Target, DUF4242 domain-containing protein from Rhodobacterales: MARKTFLAIHTYKSELAKKNTFESLKNTVRTDYEWADRWNFPKVQCIATWVGTDDFFFCHWEAETEEDIMTTLTENGLDENLITVAYPIIMHINKNECSGRDPYQVWADVKV

Starting nanobody, numbered sequentially along the chain: QVQLQESGGGLVQAGGSLRLSCAASGSISSIRSIGWYRQAPGKLRELVAAIYKEAGTYYADSVKGRFTISRDNAKNTVYLQMNSLKAEDTAVYYCNAGTGLGLNWDYYWGQGTQVTVSS

Predicted complex (target, then binder):
């Protein structure tokens, strides 16, 4: 089955959870090469992360289903400090990656 | 559980070459990264070069063009070819392997091998 793009919001459960998450990552991820290698699970893969200073951060996940993401997070203990909601993404535009396609054709393909 | 055994260190004149070897044993299939760190007296341990399963090959700026990391999967051995050695390369070189995924992973270290570059 084809993998789909999801944008996940990972929200820290508390200030302590935020601190625990930061310290765990800081202590175990020494380069972005290690980060890039860490998130390739059997059914799901994290492609990118966007971390701000607030009580949440974003990740780009590839998976067949949202359930595969949530199951993988639980099985790997990532739900101890984080609440995650994943949203399926059907269109993304990056001005540096333009291809000449009609970006709104995806809405015509989605039946309501 | 991964065990790492380094070899190939020694004394060499500046401009010379050495090849370090790191033989891995134990749960080898669990290795996602393997590479070399070095630590000179009074300095912090620094990453020199590494091979990552998905992300490719890393070199520190101080060794680019002079050092080459390579892997022989049949022998479960990683090599660091060190050319054009400088006095600043004098250090204990440690092999390091990383295993696991996400937040649950471990590092394994060899005992180190001394490299001494004389002027």
């Amino acid at each position: 089955m084809a993998r789909k793009t999801f944008l996940a919001i990972h929200t820290y459960k508390s200030e302590l959870a935020k601190k625990n998450t930061f310290e765990s990552l800081k202590n175990t991820v020494r380069t972005d090469y290690e980060w890039a290698d860490r998130w390739n699970f059997p059914k799901v893969q994290c492609i990118a992360t966007w971390v701000g200073t607030d009580d949440f951060f974003f990740c780009h996940w590839e998976a067949e289903t949202e359930e595969d993401i949530m199951t993988t997070l639980t099985e790997n203990g990532l739900d101890e400090n984080l609440i995650t909601v994943a949203y399926p993404i059907i269109m993304h535009i990056n001005k540096n990656e333009c291809s000449g396609r009609d970006p709104y054709q995806v809405w015509a393909d989605v039946k309501v | 559980q991964v065990q790492l055994q380094e070899s190939g260190g020694g004394l060499v004149q500046a401009g010379g070459s050495l090849r370090l070897s790191c033989a891995a044993s134990g749960s080898i299939s669990s290795i996602r990264s393997i590479g070399w760190y070095r630590q000179a007296p009074g300095k912090l341990r620094e990453l020199v070069a590494a091979i990552y399963k998905e992300a490719g090959t890393y070199y520190a700026d101080s060794v680019k063009g002079r050092f080459t990391i390579s892997r022989d999967n049949a022998k479960n051995t990683v090599y660091l070819q060190m050319n054009s050695l400088k006095a600043e390369d004098t250090a204990v070189y440690y092999c390091n392997a990383g295993t696991g995924l996400g937040l649950n992973w471990d590092y394994y270290w060899g005992q180190g091998t001394q490299v001494t570059v004389s002027s």

All structures and outcomes here are computational predictions, and none has been checked by experiment.

## Round 1: G102Q

What happens when the binder's CDR3 takes the mutation G102Q?

Predicted binding is reduced. G102 hydrogen bonds through its backbone to target R38, including a bond from main chain to main chain. With glutamine the binder cannot be placed reliably, so its new contacts are unknown. Such a close backbone approach may leave little room for a side chain.

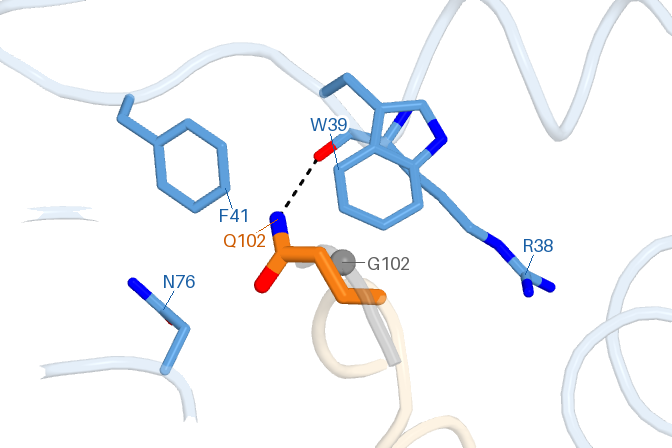
G102Q near target R38, W39, F41 and N76, with the old side chain gray, the new one orange and target residues blue. Each close-up shows one of several predicted models, with close polar atoms joined by dashes; the discussion ignores those that don't recur across predictions.

## Round 2: A55M

How does A55M, in CDR2, compare with the starting design?

Predicted binding is essentially unchanged. A55 rests against target Y33 and makes a backbone hydrogen bond to target D37. Methionine touches Y33, A36 and D37 but lacks that bond, so the gain and loss may cancel. Alanine stays.

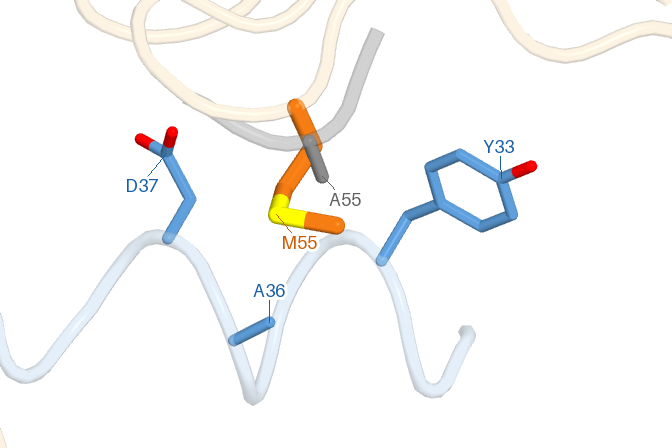
A55M beside target Y33, A36 and D37.

## Round 3: G102D

What does an acidic side chain, G102D, do in CDR3?

The calculation disfavors it. Aspartate might in principle pair with target R38, which glycine binds through its backbone, but no dependable complex emerges. Complementary charge apparently cannot replace glycine's fit.

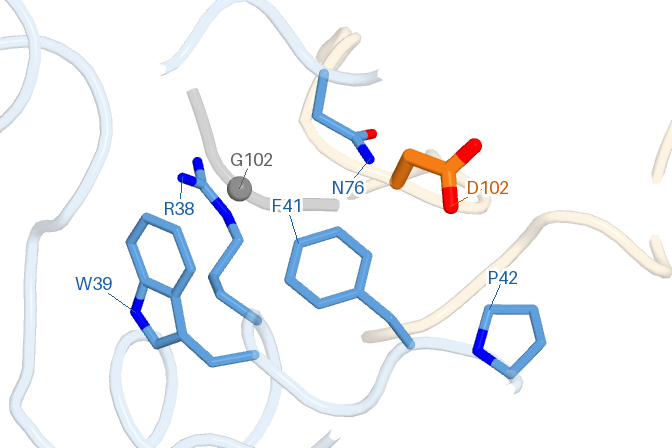
G102D, laid onto the earlier design's pose, near target R38, W39 and F41.

## Round 4: G102N

And the neutral counterpart, G102N?

This variant is predicted to bind worse, and its position on the target is uncertain. Asparagine often substitutes for glycine in turns, yet glycine's backbone bonds to target R38 may require having no side chain at all. The starting design remains the running best.

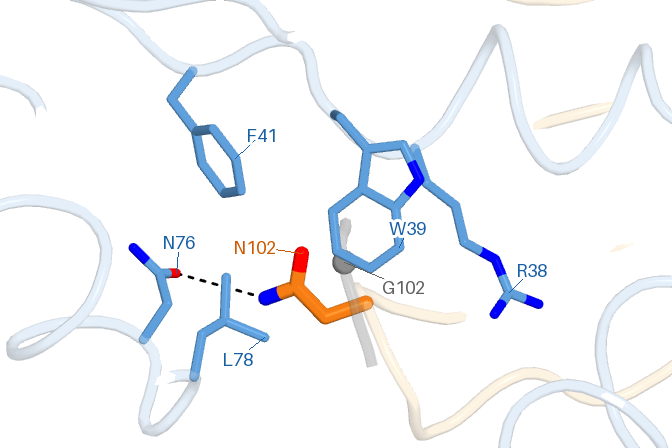
G102N near target R38, W39, F41 and N76.

## Round 5: A55V/Y107E

What comes of changing CDR2 and CDR3 together with A55V/Y107E?

The modelled interaction gets stronger, and the pair enters the running best. V55 gives up alanine's backbone bond to target D37 and lies against Y33, A36 and D37. Y107 had hydrogen bonded to target T28, R30 and E34, also leaning on the latter two. E107 instead forms a salt bridge with R30, though it sits near the like charge of E34. Binder L101 loses contact with target R38. The salt bridge is a plausible source of the gain, but this round cannot separate the two mutations.

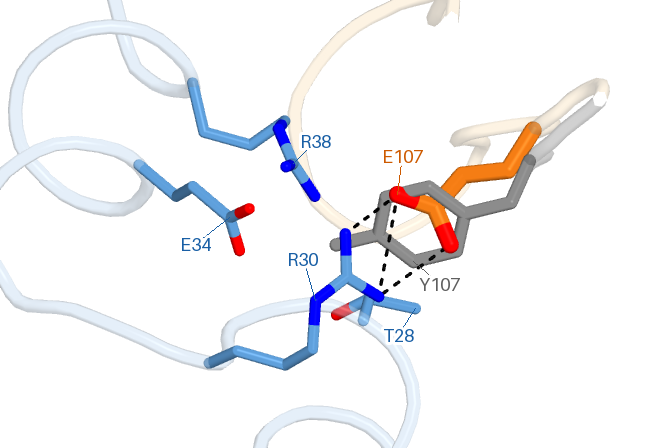
Y107E beside target T28, R30, E34 and R38.

## Round 6: T57P

What is the effect of T57P in CDR2?

It is expected to enhance affinity and is carried forward. Both threonine and proline only graze target Y33, so direct contact does not explain the result. Elsewhere, binder L101 regains target R38, while V55 loses D37, L103 loses W39 and N104 loses a bond to the backbone of target N76. Proline restricts backbone motion and may hold CDR2 in a useful shape.

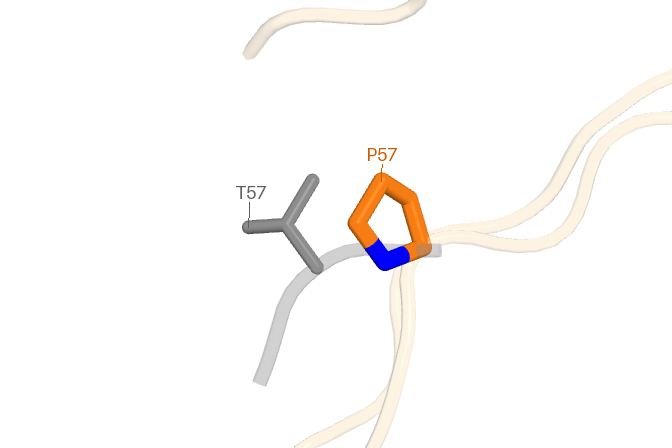
T57P, with no target residue close enough to be drawn.

## Round 7: N104I

How does the design respond to N104I in CDR3?

Predicted binding is improved, so I104 joins the running best. The asparagine's hydrogen bond to target N76 gives way to nonpolar contact with the same residue, and neighboring binder L103 gains target S24 and W39. An exposed hydrogen bond competes with water and can be worth little, so covering this surface may count for more.

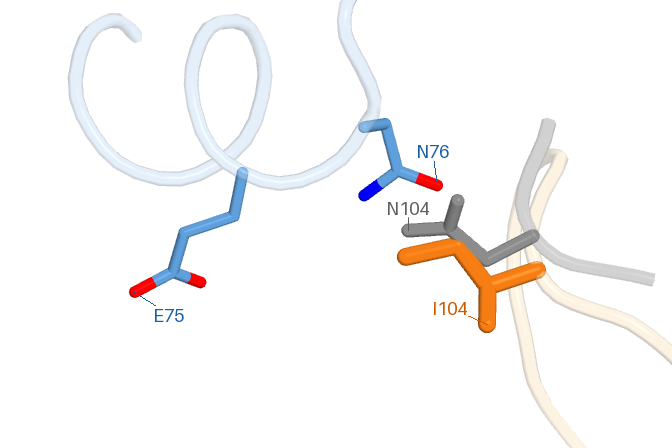
N104I beside target E75 and N76.

## Round 8: E54S

What follows from E54S in CDR2?

The calculation favors it, and it is kept. E54 lay against target D37 and N40, with a backbone hydrogen bond to D37. Serine retains that bond and adds side-chain bonds to both residues. Binder R32 also settles against D37, Y52 bonds to target E34 and the L101 backbone bonds to target N76, although L103 leaves S24 and W39. Replacing a negative charge beside D37 with a small hydrogen bond donor probably accounts for the gain.

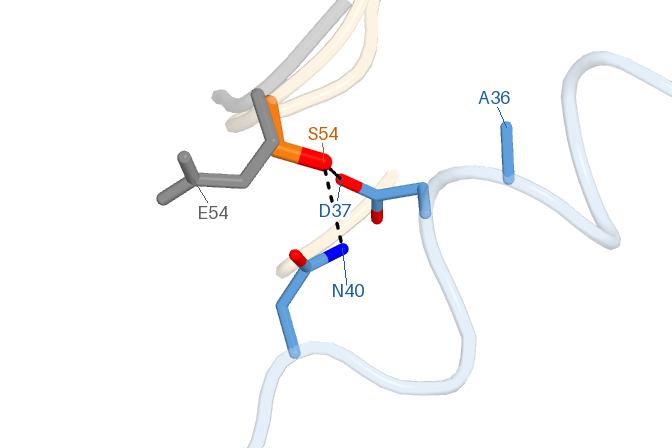
E54S beside target A36, D37 and N40.

## Round 9: G102K

How does a positive charge, G102K, fare in the running best?

Predicted binding is sharply reduced. Glycine's main-chain bond with target R38 gives way to a complex that cannot be modelled with confidence. Lysine could repel R38, but neutral and acidic replacements were also disfavored, so crowding or backbone geometry is the likelier shared cause.

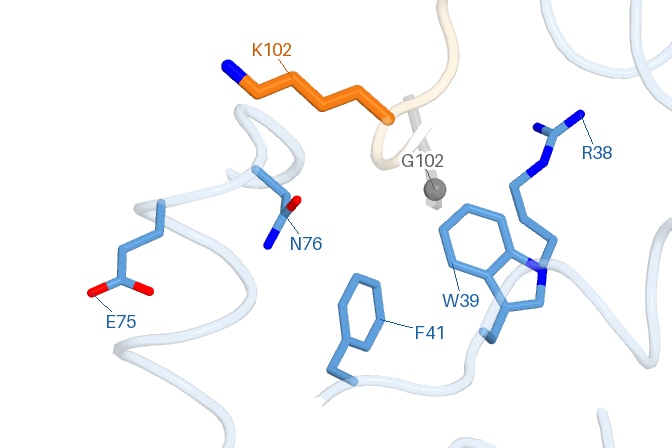
G102K near target R38, W39, F41, E75 and N76.

## Round 10: S54D/V55Y

What do the adjacent CDR2 mutations S54D/V55Y do?

Together they are expected to reduce affinity. D54 loses serine's hydrogen bonds to target D37 and N40 and puts a like charge near D37. Y55 covers target Y33 and A36, as valine did, plus D37. Binder R32 loses its bond to the D37 backbone, and Y52 loses D37 and its bond to E34. New contacts, from Y52 to target T31 and from L103 to S24 and W39, do not compensate. Repulsion is a reasonable suspect, though tyrosine's bulk may contribute.

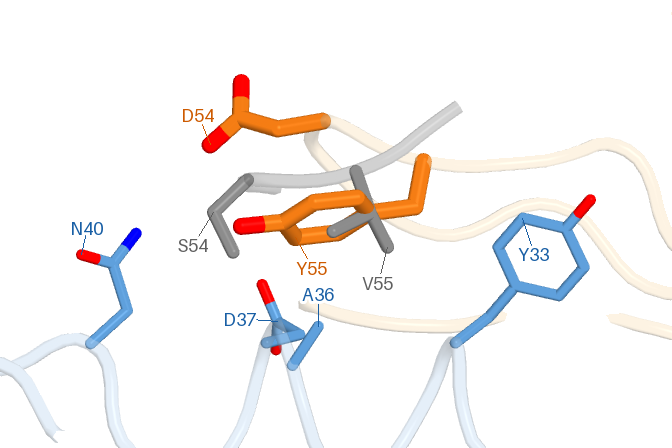
S54D/V55Y beside target Y33, A36, D37 and N40.

## Round 11: S54L

What about a nonpolar residue there, S54L?

The modelled interaction gets much weaker, and no trustworthy binding arrangement is found. Leucine cannot make serine's side-chain hydrogen bonds to target D37 and N40, and it may crowd this polar site. Simply avoiding negative charge seems insufficient, and S54 stays.

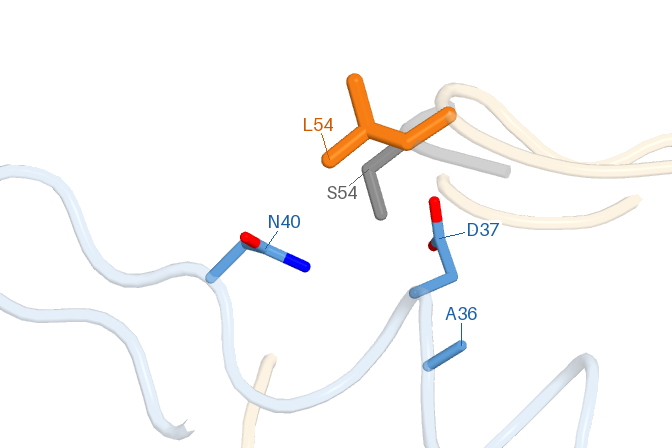
S54L near target A36, D37 and N40.

## Round 12: L101N

How does L101N affect the binder's CDR3?

The variant is predicted to bind worse. Leucine lies across target R38, N40 and F41. Asparagine keeps F41 and the backbone bond to target N76, but trades the other packing for a hydrogen bond to the N40 backbone. That bond probably does not repay the lost nonpolar coverage.

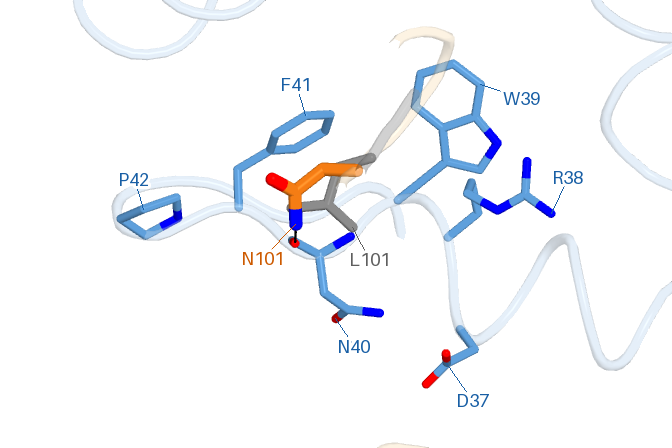
L101N beside target R38, N40 and F41.

## Round 13: Y58W

What does a larger aromatic ring, Y58W, do in CDR2?

Predicted binding is reduced. Tryptophan meets the same target residues as tyrosine, T31 and Y33, while binder R32 loses its packing against target D37 and Y52 its bond to E34. The bigger ring finds no new partner and may shift its neighbors.

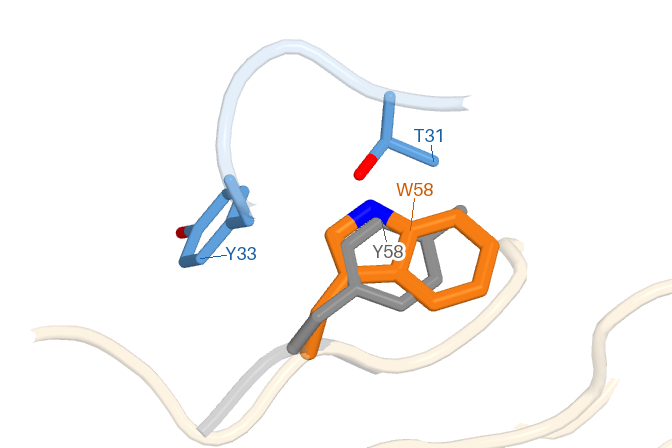
Y58W beside target T31 and Y33.

## Round 14: E107Y

What happens when E107Y restores the original CDR3 residue?

The calculation strongly disfavors it. Glutamate touches target T28 and forms the salt bridge with R30, whereas the tyrosine variant has no reliable placement. This single change supports a role for E107 in the gain of round 5. Tyrosine did make contacts in the starting design, however, so the size of the loss may depend on the other mutations now present.

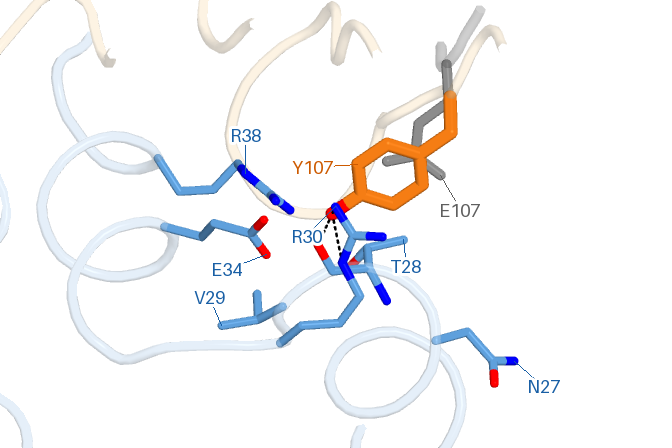
E107Y near target T28, R30, E34 and R38.

## Round 15: P57T

And returning to the original CDR2 residue with P57T?

Predicted binding drops steeply. Either residue only brushes target Y33. Binder S54 and V55 gain packing against target D37, but R32 loses it, framework Y37 loses packing against target R30, and S54 loses its bond to N40. These scattered changes suggest that proline acts indirectly, by positioning other residues.

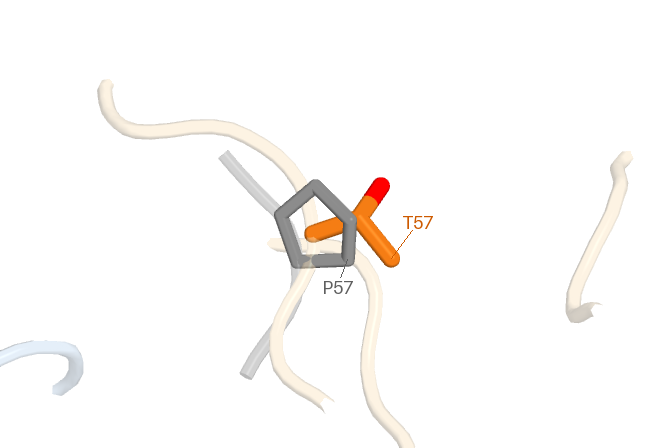
P57T, with no target residue near enough to show.

## Round 16: L101T

How does a short, branched side chain, L101T, perform in CDR3?

It is expected to reduce affinity greatly. Threonine still touches target F41 and bonds to N76, but no longer covers R38 and N40 as leucine does. Binder L103 loses its backbone bond to N76, while S54 gains packing against N40 and G102 gains a bond to R38. As with asparagine, a smaller polar residue seems to cover too little of this patch.

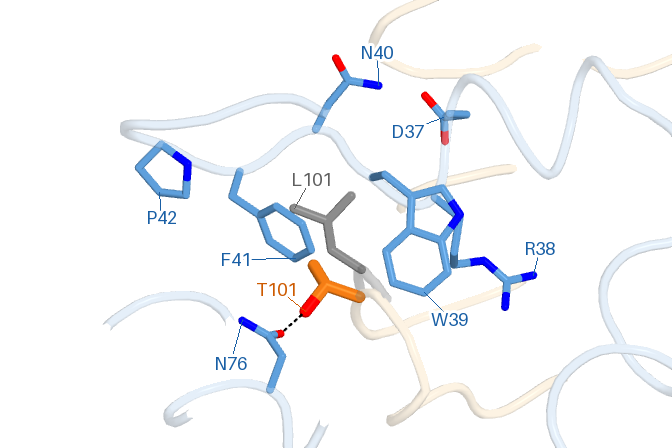
L101T beside target R38, N40, F41 and N76.

## Round 17: P57R

What does a long, charged side chain, P57R, bring to CDR2?

The modelled interaction gets weaker. Proline's faint contact with target Y33 disappears, and arginine finds no lasting partner. Binder V55 loses Y33 and Y58 loses target T31, again consistent with proline supporting the loop's shape.

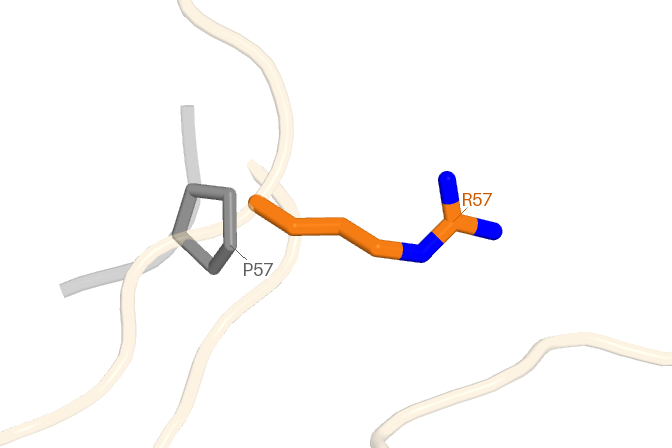
P57R, with no target residue within drawing range.

## Round 18: E107D

What is the result of shortening the CDR3 acid with E107D?

This variant is predicted to bind worse. Aspartate keeps the salt bridge with target R30 but lacks glutamate's contact with T28. Binder Y52 loses its bond to target E34 and L101 its backbone bond to N76, although L103 gains S24 and W39. Reach appears to matter as well as charge.

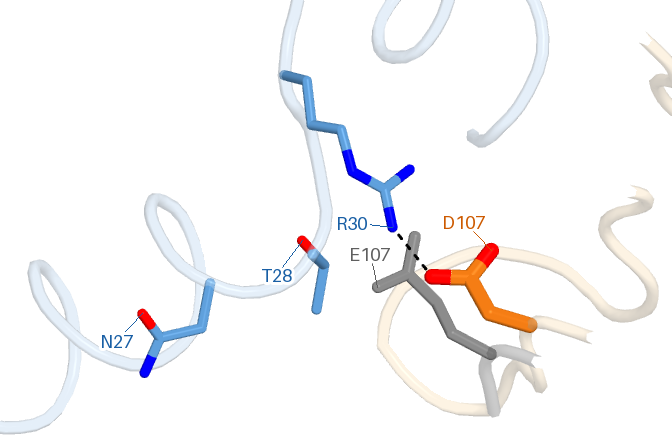
E107D beside target N27, T28 and R30.

## Round 19: L103F

What does an aromatic ring, L103F, change in CDR3?

It is disfavored by the calculation. Leucine nestles against target L25 and L78. Phenylalanine also reaches T21, S24, W39 and G77, and its backbone still bonds to N76. Binder S54 gains packing against target N40, but R32 loses its packing and backbone bond with D37, and Y52 its bond to E34. The ring may gain local contact at the cost of shifting the binder elsewhere.

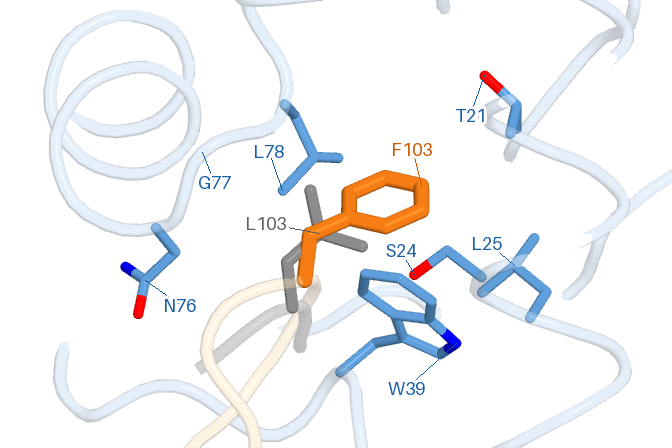
L103F among target T21, S24, L25, W39, G77 and L78.

## The resulting design

The best design overall comes from round 8 and carries E54S/A55V/T57P/N104I/Y107E. It is predicted to bind far better than the start, with a confidently modelled interface.

Final sequence: QVQLQESGGGLVQAGGSLRLSCAASGSISSIRSIGWYRQAPGKLRELVAAIYKSVGPYYADSVKGRFTISRDNAKNTVYLQMNSLKAEDTAVYYCNAGTGLGLIWDEYWGQGTQVTVSS

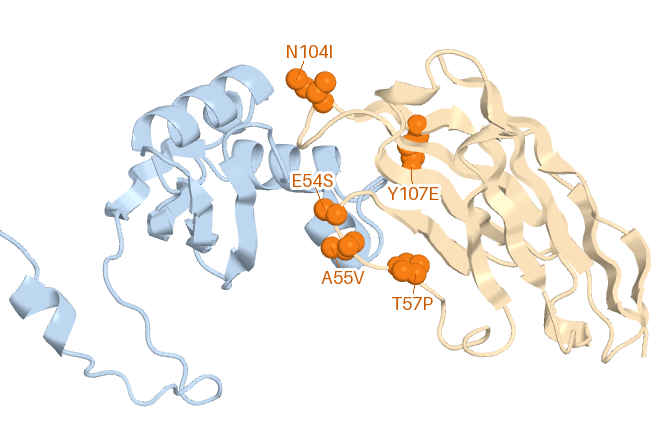
The final complex, with the target pale blue, the binder pale orange and side chains that differ from the start as orange spheres.

## What does this target want from a binder?

The predictions favor surrounding target D37 with complementary partners: a salt bridge from binder R32, backbone bonds from K53 and S54, and a small, uncharged hydroxyl at 54 that also reaches target N40. Binder Y52, V55 and Y58 cover target Y33, with proline at 57 apparently holding the loop in shape. Target R30 is best met by glutamate at binder position 107, alongside a hydrogen bond from framework Y37.

In CDR3, the predictions favor glycine at 102 against the backbone of target R38, with aliphatic residues around it: L101 across target R38, N40 and F41, L103 against L25 and L78, and I104 on N76. Binder W105, never varied, covers target T28 and R38.

They argue against every side chain tried at binder position 102, leucine and probably acids at 54, small polar residues at 101, aspartate or tyrosine at 107, and replacing P57. Extra bulk at 58 or 103 is also disfavored: in these models, a larger side chain can touch as much of the target or more while the interface as a whole gets weaker.